# Designing a nanobody against a Paraburkholderia unamae toxin

The target is a toxin from *Paraburkholderia unamae*, possibly a single domain of it: MDASFVELSLFRVRRPDYLDDEEYRALQNELLVNPAKGDVIKHSGGLRKLRCKDSRRQKGKRGGLRVIYYYYWVGGTQFWMFYIYAKDEMDDLTSHEAKALGVMLDAEIERRIAK

The starting nanobody, numbered sequentially like the target: QVQLQESGGGLVAAGGSLRLSCAASGNTSGIKIMGWYRQAPGKERELVASIFLRILKYYADSVKGRFTISRDNAKNTVYLAMASLKPEDTAVYYCAALESANGLDAIYSADGYDYWGQGTQVTVSS

Backbone model:
Amino acid sequence: MDASFVELSLFRVRRPDYLDDEEYRALQNELLVNPAKGDVIKHSGGLRKLRCKDSRRQKGKRGGLRVIYYYYWVGGTQFWMFYIYAKDEMDDLTSHEAKALGVMLDAEIERRIAK
Amino acid sequence: QVQLQESGGGLVAAGGSLRLSCAASGNTSGIKIMGWYRQAPGKERELVASIFLRILKYYADSVKGRFTISRDNAKNTVYLAMASLKPEDTAVYYCAALESANGLDAIYSADGYDYWGQGTQVTVSS
């Protein structure tokens, strides 16, 4: 499977705080095996939420990390990595919030797909 | 037609805490991104933290782990909780807001925001 990872700005600057390079490569490999592994976020226009382990060992918490991504298939698979956070940092999205995030996704896709 | 009013600045000892608030008034329905900037004497203005609605947050490296941005969308108010303050945090802090964004990179924009507050002084003494 030909695939690419497009890191959006918030993911790029936040990711090192949560996953080192080896852990991120492991996450990428999981997505290459199963692009639809993350659960669809309802009302978001196709964003998915993937759970992954928080190996920083700040557990106690049920923690885990959440990665918000979109996979896009046209002539090959693209993963658009949007955001990463620990479970205790953010409440569940409301429908309004999920829709607003989806609108932001659509705008970013249009800006990057020239022509 | 949006006005921003900062509050909560002041003088605090190193290691202390402050909480800044910024209330947006006027025609605020299109405000998607709000943020805090600061400018120390003789330095360029820098982005400290920004937030899309109440969901996506950005922090400058110099404040990560010490500052927390949050937003009450119902009140159109953004907050900056500042802890473990250091003398180098001394600056005028400005609230800024952006109507409609063309993408997530707008969160980083230092000069692309539509509206700016008048600023509130934060002074951290040794």
């Amino acid at each position: 499977m030909d695939a690419s990872f497009v890191e959006l700005s918030l993911f790029r600057v936040r990711r090192p705080d949560y996953l080192d390079d080896e852990e991120y490569r492991a996450l990428q490999n999981e997505l290459l095996v199963n692009p639809a592994k993350g659960d669809v976020i309802k009302h978001s226009g196709g964003l998915r939420k993937l759970r992954c382990k928080d190996s920083r060992r700040q557990k106690g918490k049920r923690g885990g990390l959440r990665v918000i991504y979109y996979y896009y298939w046209v002539g090959g698979t693209q993963f658009w990595m949007f955001y990463i956070y620990a479970k205790d940092e953010m409440d569940d999205l409301t429908s309004h919030e999920a829709k607003a995030l989806g609108v932001m996704l659509d705008a970013e896709i249009e800006r990057r797909i020239a022509k | 037609q949006v006005q921003l009013q900062e509050s909560g600045g002041g003088l605090v000892a190193a290691g202390g805490s402050l909480r800044l608030s910024c209330a947006a008034s006027g025609n605020t329905s299109g405000i998607k991104i709000m943020g805090w900037y600061r400018q120390a004497p003789g330095k360029e203005r820098e982005l400290v933290a920004s937030i899309f609605l109440r969901i996506l947050k950005y922090y400058a490296d110099s404040v990560k782990g010490r500052f927390t941005i949050s937003r009450d969308n119902a009140k159109n108010t953004v907050y900056l909780a500042m802890a473990s303050l250091k003398p180098e945090d001394t600056a005028v802090y400005y609230c800024a807001a952006l109507e409609s964004a063309n993408g997530l990179d707008a969160i980083y924009s230092a000069d692309g925001y539509d509206y700016w507050g008048q600023g509130t002084q934060v002074t951290v003494s040794s």

All structures and binding effects described here are predicted by computer, and none was measured in a laboratory.

## Binder positions 102 and 55

The first mutant carries Asn102→Thr in the binder's CDR3. The starting design has no reliable pose, so Asn102 has no known partners. Predicted affinity rises, and this mutant becomes the reference. Thr102 only grazes the target's Glu108 and Arg111, too little to explain the gain.

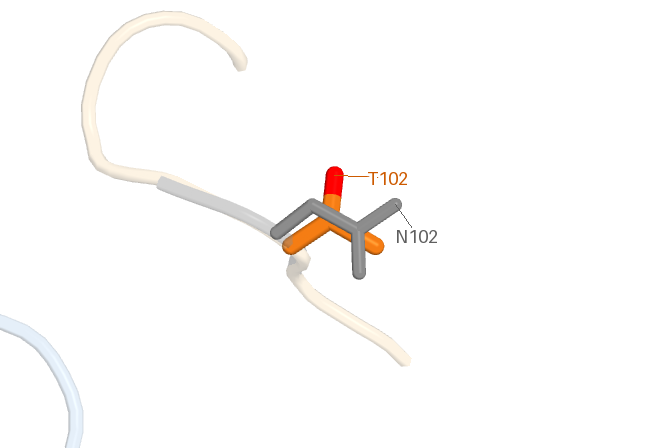
Asn102→Thr, with the old side chain gray and the new one orange; target residues, blue in these close-ups, are too distant to be drawn here. The close-ups each come from a single predicted structure, whose polar contacts are dashed; the discussion ignores those that don't recur across predictions.

Ile55→Ser changes a CDR2 residue that packs against the target's Met90, Leu93 and Leu101 and makes a backbone hydrogen bond to Tyr83. The mutant underperforms in silico and is set aside. It has no dependable pose, perhaps because in this reference a small polar serine cannot replace isoleucine's hydrophobic packing.

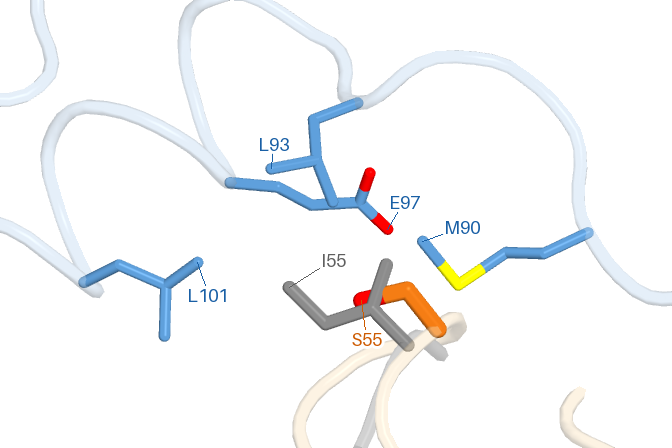
Ile55→Ser, with target Met90, Leu93, Glu97 and Leu101.

## Around the target's Ser9, Leu10 and Val13

Tyr108→Leu replaces a CDR3 tyrosine that rests against the target's Ser9 and hydrogen-bonds to it. Predicted binding is much stronger, making this the new reference. Leu108 packs against Ser9, Leu10 and Val13, while the binder's framework Lys64 reaches target Asp17. Covering the nonpolar face of this helix is probably worth more than the lost hydrogen bond.

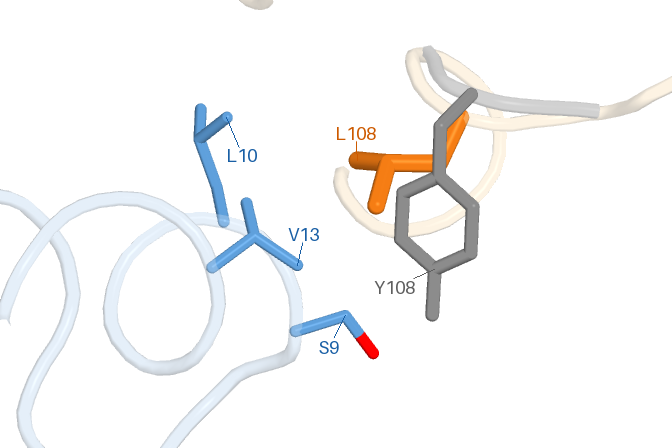
Tyr108→Leu, with target Ser9, Leu10 and Val13.

Tyr58→Ser removes a CDR2 ring lying on the target's Leu10 and Val13. The mutation is expected to hurt and is not kept. Ser58 hardly reaches either residue, and binder Leu108 also loses Leu10. Although binder Thr102 gains a backbone hydrogen bond to target Arg111, the hydrophobic patch seems to need a larger cover.

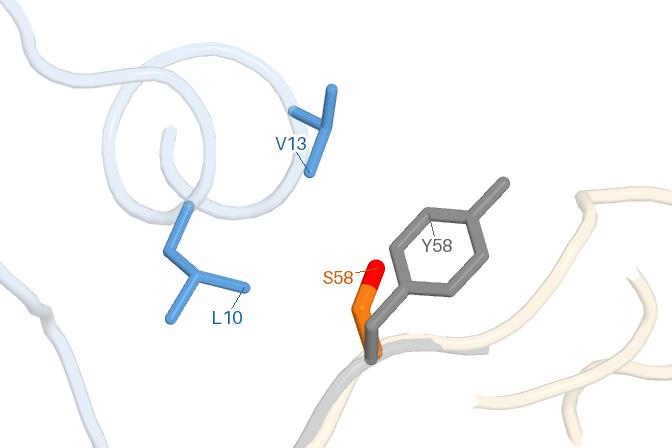
Tyr58→Ser, with target Leu10 and Val13.

Leu108→Arg puts a charge in place of the binder leucine touching target Ser9, Leu10 and Val13. Predicted affinity falls, so leucine stays. Arg108 packs only against Ser9 and lies near the target's Arg12, and binder Asp105 loses its hydrogen bond to the Ser9 backbone. Lost hydrophobic contact and repulsion between like charges are both plausible causes.

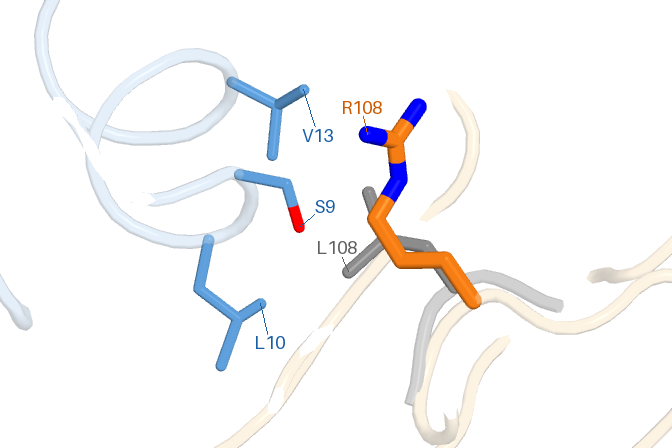
Leu108→Arg, with target Ser9, Leu10 and Val13.

## Along the target helix from His96 to Arg112

Thr102→Ser trims a methyl group from a binder residue that, in the current reference, just brushes target Ala107. Predicted binding is essentially unchanged, and the reference keeps threonine. Ser102 makes the same faint contact, suggesting that the methyl contributes little here.

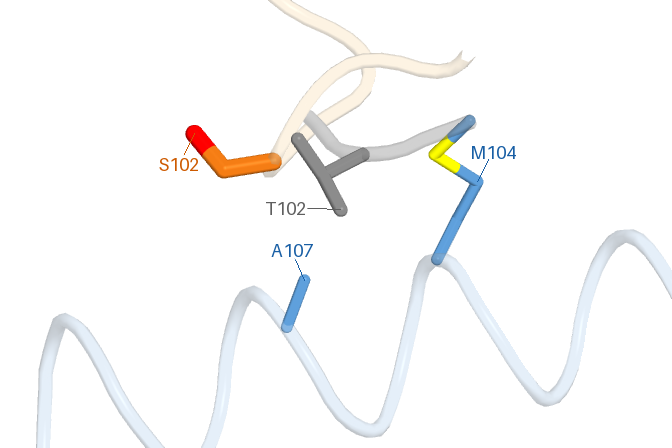
Thr102→Ser, with target Met104 and Ala107.

The next mutant combines Leu53→Ile, Thr102→Val and Asp105→Val. In the reference, Leu53 packs against target Glu97, Thr102 skims Ala107, and Asp105 hydrogen-bonds to the side chain and backbone of Ser9, despite sitting near the like-charged Glu108. The set is predicted to destabilize the complex greatly and is dropped. Ile53 shifts to target Ala100, Val102 grazes Arg111, and Val105 scarcely meets Ser9 or Glu108. Binder Leu108 also leaves target Leu10 and Val13. Valine's inability to replace the aspartate's hydrogen bonds is a likely factor, though no mutation is isolated.

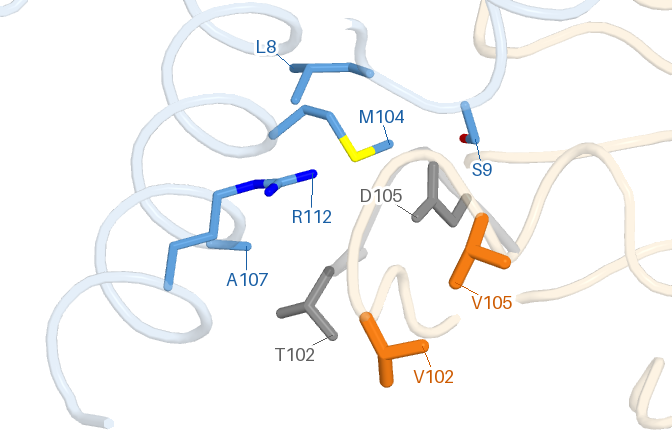
Asp105→Val and Thr102→Val, with target Leu8, Ser9, Met104, Ala107 and Arg112.

Leu53→Phe, Ile55→Ser and Glu99→Gln come together. Leu53 touches target Glu97, Ile55 contacts Tyr83, Met90, Leu93, Glu97 and Leu101, and Glu99, in CDR3, has no stable partner. This mutant outperforms the reference in silico and replaces it.

Phe53 spreads across the target's His96, Glu97 and Ala100, Ser55 touches Met90 and hydrogen-bonds to Glu97, and Gln99 remains out of contact. Binder Lys32 and Phe52 gain packing on the same helix, and Leu56 trades target Leu10 for Phe82, while Arg54 gives up a salt bridge to Glu97. Ile55→Ser alone was unfavorable in an earlier reference, so its effect may depend on context. The larger ring may help seat CDR2, but the credit belongs to the set.

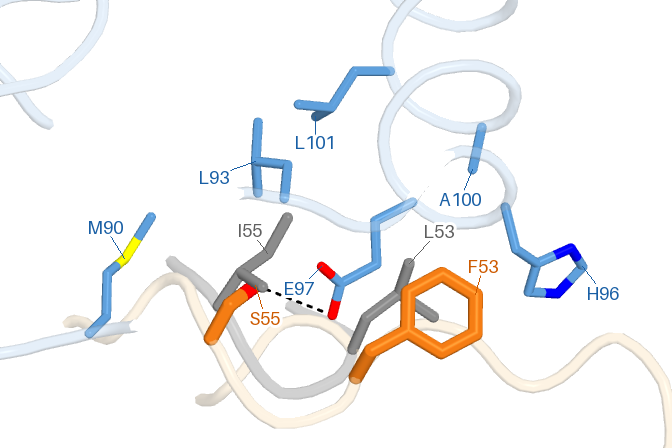
Ile55→Ser and Leu53→Phe, with target Met90, Leu93, His96, Glu97, Ala100 and Leu101.

## The patch around the target's Phe82 and Tyr83

Another mutant joins Leu56→Met, Gly103→Ser and Asp114→Gln. Leu56, in CDR2, nestles among target Phe82, Tyr83, Met90 and Leu101. In CDR3, Gly103 lightly touches Met104, Ala107 and Glu108, and Asp114 makes no lasting contact. Predicted binding is weaker, and the reference stands. Met56 packs against target Tyr83, Leu93 and Leu101, Ser103 brushes Met104, Glu108 and Arg111, and Gln114 stays free. Binder Lys32, Phe52 and Ser55 lose their newly gained contacts with target Ala100 or Glu97, which may outweigh gains by binder Arg54 and Leu104.

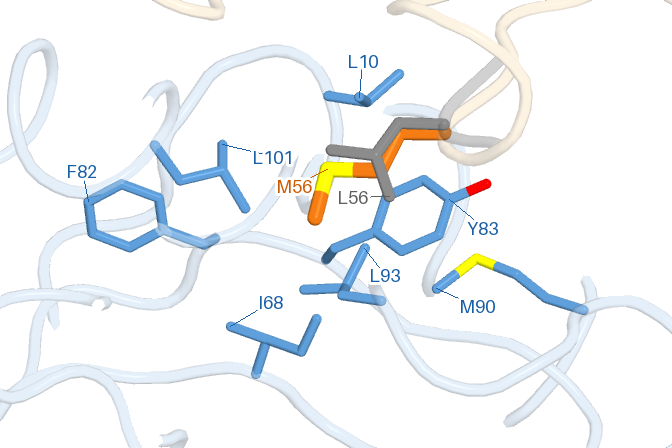
Leu56→Met, with target residues including Phe82, Tyr83, Met90, Leu93 and Leu101.

Leu56→Met alone changes only the binder side chain held by target Phe82, Tyr83, Met90 and Leu101. It is expected to hurt, so leucine remains. Met56 keeps those partners and adds Leu93, but binder Ser55 loses its hydrogen bond to Glu97 and binder Ile107 comes off Phe82. A longer side chain may disturb its neighbors even while touching more of the target itself.

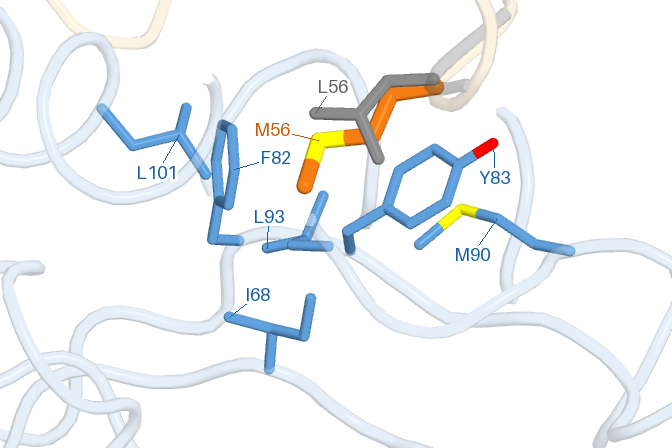
Leu56→Met, with target Ile68, Phe82, Tyr83, Met90, Leu93 and Leu101.

## Where the CDR loops meet the target helices

Ile33→Ser in CDR1 is tested with Phe52→Met and Asp105→Leu. Ile33 grazes target Met104, while Phe52 lies across Glu97, Ala100, Leu101 and Met104. Asp105 now packs against target Leu8, hydrogen-bonds with Ser9 and Glu108, and forms a salt bridge with Arg112. Predicted affinity falls sharply, and the mutant is discarded. No credible pose emerges. Losing either the aromatic ring or the aspartate's polar network could be responsible.

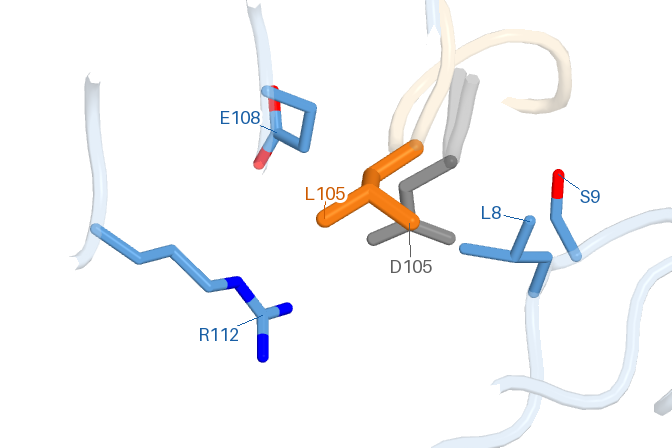
Asp105→Leu, with target Leu8, Ser9, Glu108 and Arg112.

Ser55→Gly, Gly103→Ser and Ser109→Tyr form the next combination. Ser55 touches target Met90 and hydrogen-bonds to Glu97, Gly103 skims Met104, Ala107 and Glu108, and Ser109 only brushes Ser9. The mutant underperforms badly in silico and is not adopted. Without a trustworthy pose the cause is uncertain, but glycine removes a hydrogen-bonding hydroxyl and tyrosine might crowd the edge of the interface.

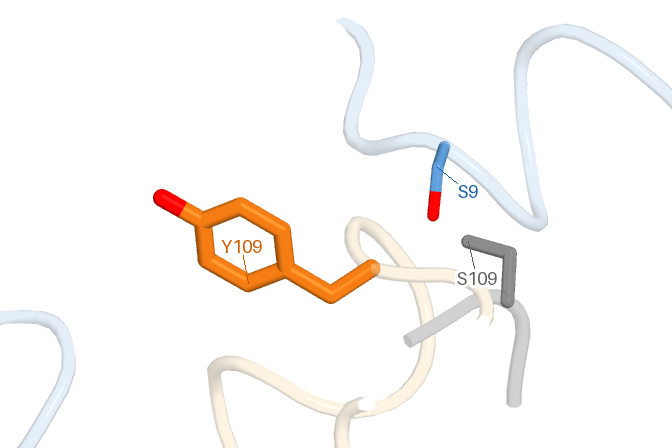
Ser109→Tyr, laid onto the reference's pose, with target Ser9.

Arg54→Pro, Tyr58→Gln and Asp105→Gly span CDR2 and CDR3. Arg54 hardly touches target Glu97, Tyr58 covers Leu10 and Val13, and Asp105 links Ser9 with Arg112. Predicted binding is far weaker, leaving the reference in place. The mutant cannot be positioned with confidence. Proline may distort CDR2, while the other mutations remove a ring and a charge, so the blame cannot be divided.

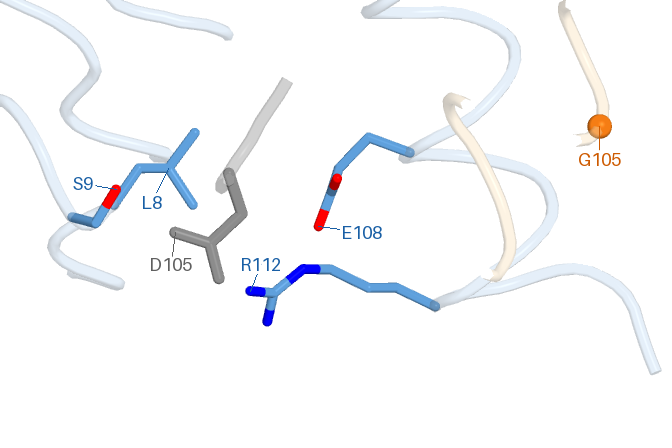
Asp105→Gly, laid onto the reference's pose, with target Leu8, Ser9, Glu108 and Arg112.

## The nonpolar surface from the target's Leu10 to Met104

Leu56→Trp, Tyr58→Val and Leu108→Val resize the binder's hydrophobic side chains. Leu56 sits on target Phe82, Tyr83, Met90 and Leu101, Tyr58 on Leu10 and Val13, and Leu108 on Leu10. Together the mutations are expected to hurt severely, and none is kept. Trp56 adds target Ile68 and Leu93, Val58 retains the tyrosine's partners, and Val108 packs against Ser9 instead of Leu10. Binder Arg54 regains its salt bridge to Glu97, but Phe52 loses Glu97 and Ala100, and Lys32 loses Ala100. The new shapes may unseat the loops, although each mutation's share is unknown.

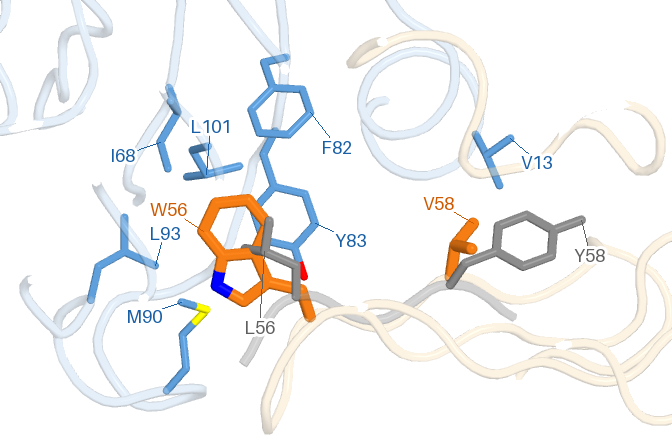
Leu56→Trp and Tyr58→Val, with target residues including Val13, Ile68, Phe82, Tyr83 and Leu101.

Gly103→Ser, now alone, adds a side chain where CDR3 passes target Met104, Ala107 and Glu108. This is predicted to destabilize the complex, so glycine is retained. Ser103 makes only glancing contact with Met104, Glu108 and Arg111. Binder Leu104 gains target Leu10 and Leu101, but binder Lys32, Phe52 and Leu56 lose Ala100, Glu97 and Phe82, respectively. Glycine's small size or backbone freedom probably helps the loops fit together.

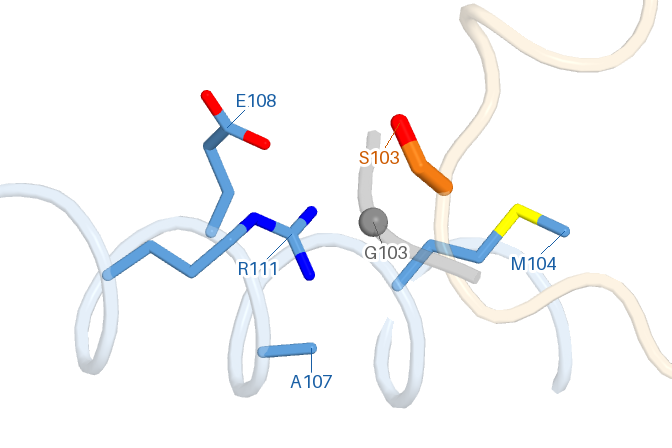
Gly103→Ser, with target Met104, Ala107, Glu108 and Arg111.

Leu56→Arg, Asp105→Gln and Ala106→Arg make the binder more positive. Leu56 occupies the target's Phe82 patch, Asp105 pairs with Ser9 and Arg112, and Ala106 grazes Ser9. Predicted affinity falls steeply, and the mutant is rejected. It has no reliable pose. A charge in a nonpolar patch and the removal of a salt bridge are both reasonable suspects.

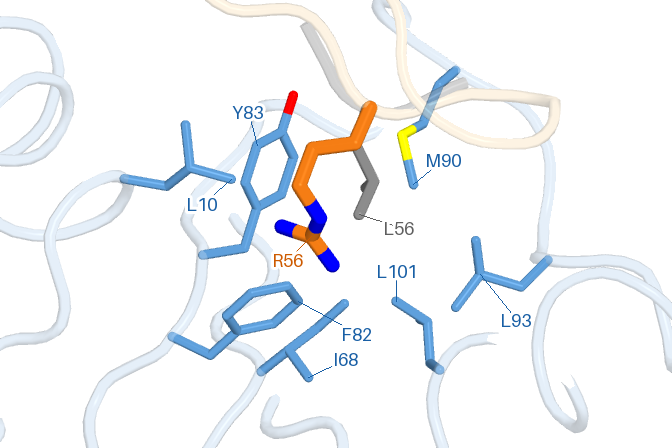
Leu56→Arg, laid onto the reference's pose, with target residues including Phe82, Tyr83, Met90 and Leu101.

## What this target wants from a binder

The best design is the standing reference, carrying Leu53→Phe, Ile55→Ser, Glu99→Gln, Asn102→Thr and Tyr108→Leu. It far outperforms the starting nanobody in silico and has a confidently modelled interface.

Its sequence: QVQLQESGGGLVAAGGSLRLSCAASGNTSGIKIMGWYRQAPGKERELVASIFFRSLKYYADSVKGRFTISRDNAKNTVYLAMASLKPEDTAVYYCAALQSATGLDAILSADGYDYWGQGTQVTVSS

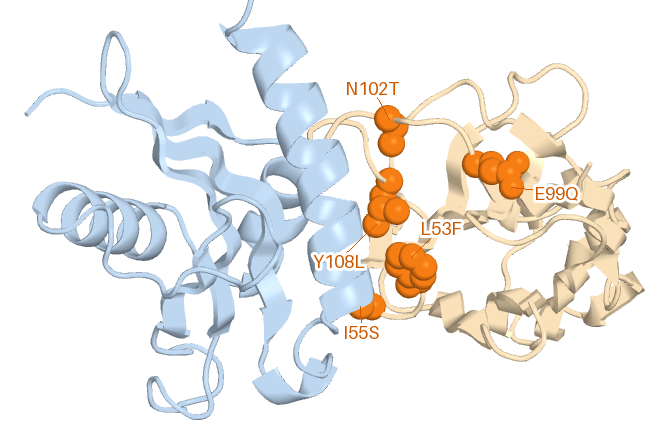
The whole final complex, with the target pale blue, the binder pale orange and the side chains that differ from the start as orange spheres.

The predictions favor well-fitted hydrophobic side chains. Binder Leu108 covers target Leu10, Tyr58 covers Leu10 and Val13, and Leu56 suits the Phe82, Tyr83, Met90 and Leu101 patch. Each outperforms the alternatives tested singly. The rings of binder Phe52 and Phe53 lie along the helix around target Glu97 and Ala100. Binder Leu104 and Ile107, never mutated, both pack against target Phe82 and Met104.

Polar contacts complete the modelled interface. Binder Ser55 hydrogen-bonds to target Glu97, Lys57 makes backbone hydrogen bonds with Arg14 and Tyr83, Lys64 pairs with Asp17, and Asp105 engages Ser9 and Arg112. That aspartate looks worth keeping, since every mutant lacking it has much weaker predicted binding, though all carry other mutations too.

Within the binder, the predictions favor glycine at 103 and accept threonine or serine at 102. They argue against a positive charge at 108, a small polar residue at 58, and longer or bulkier side chains at 56, where extra contacts come with losses elsewhere.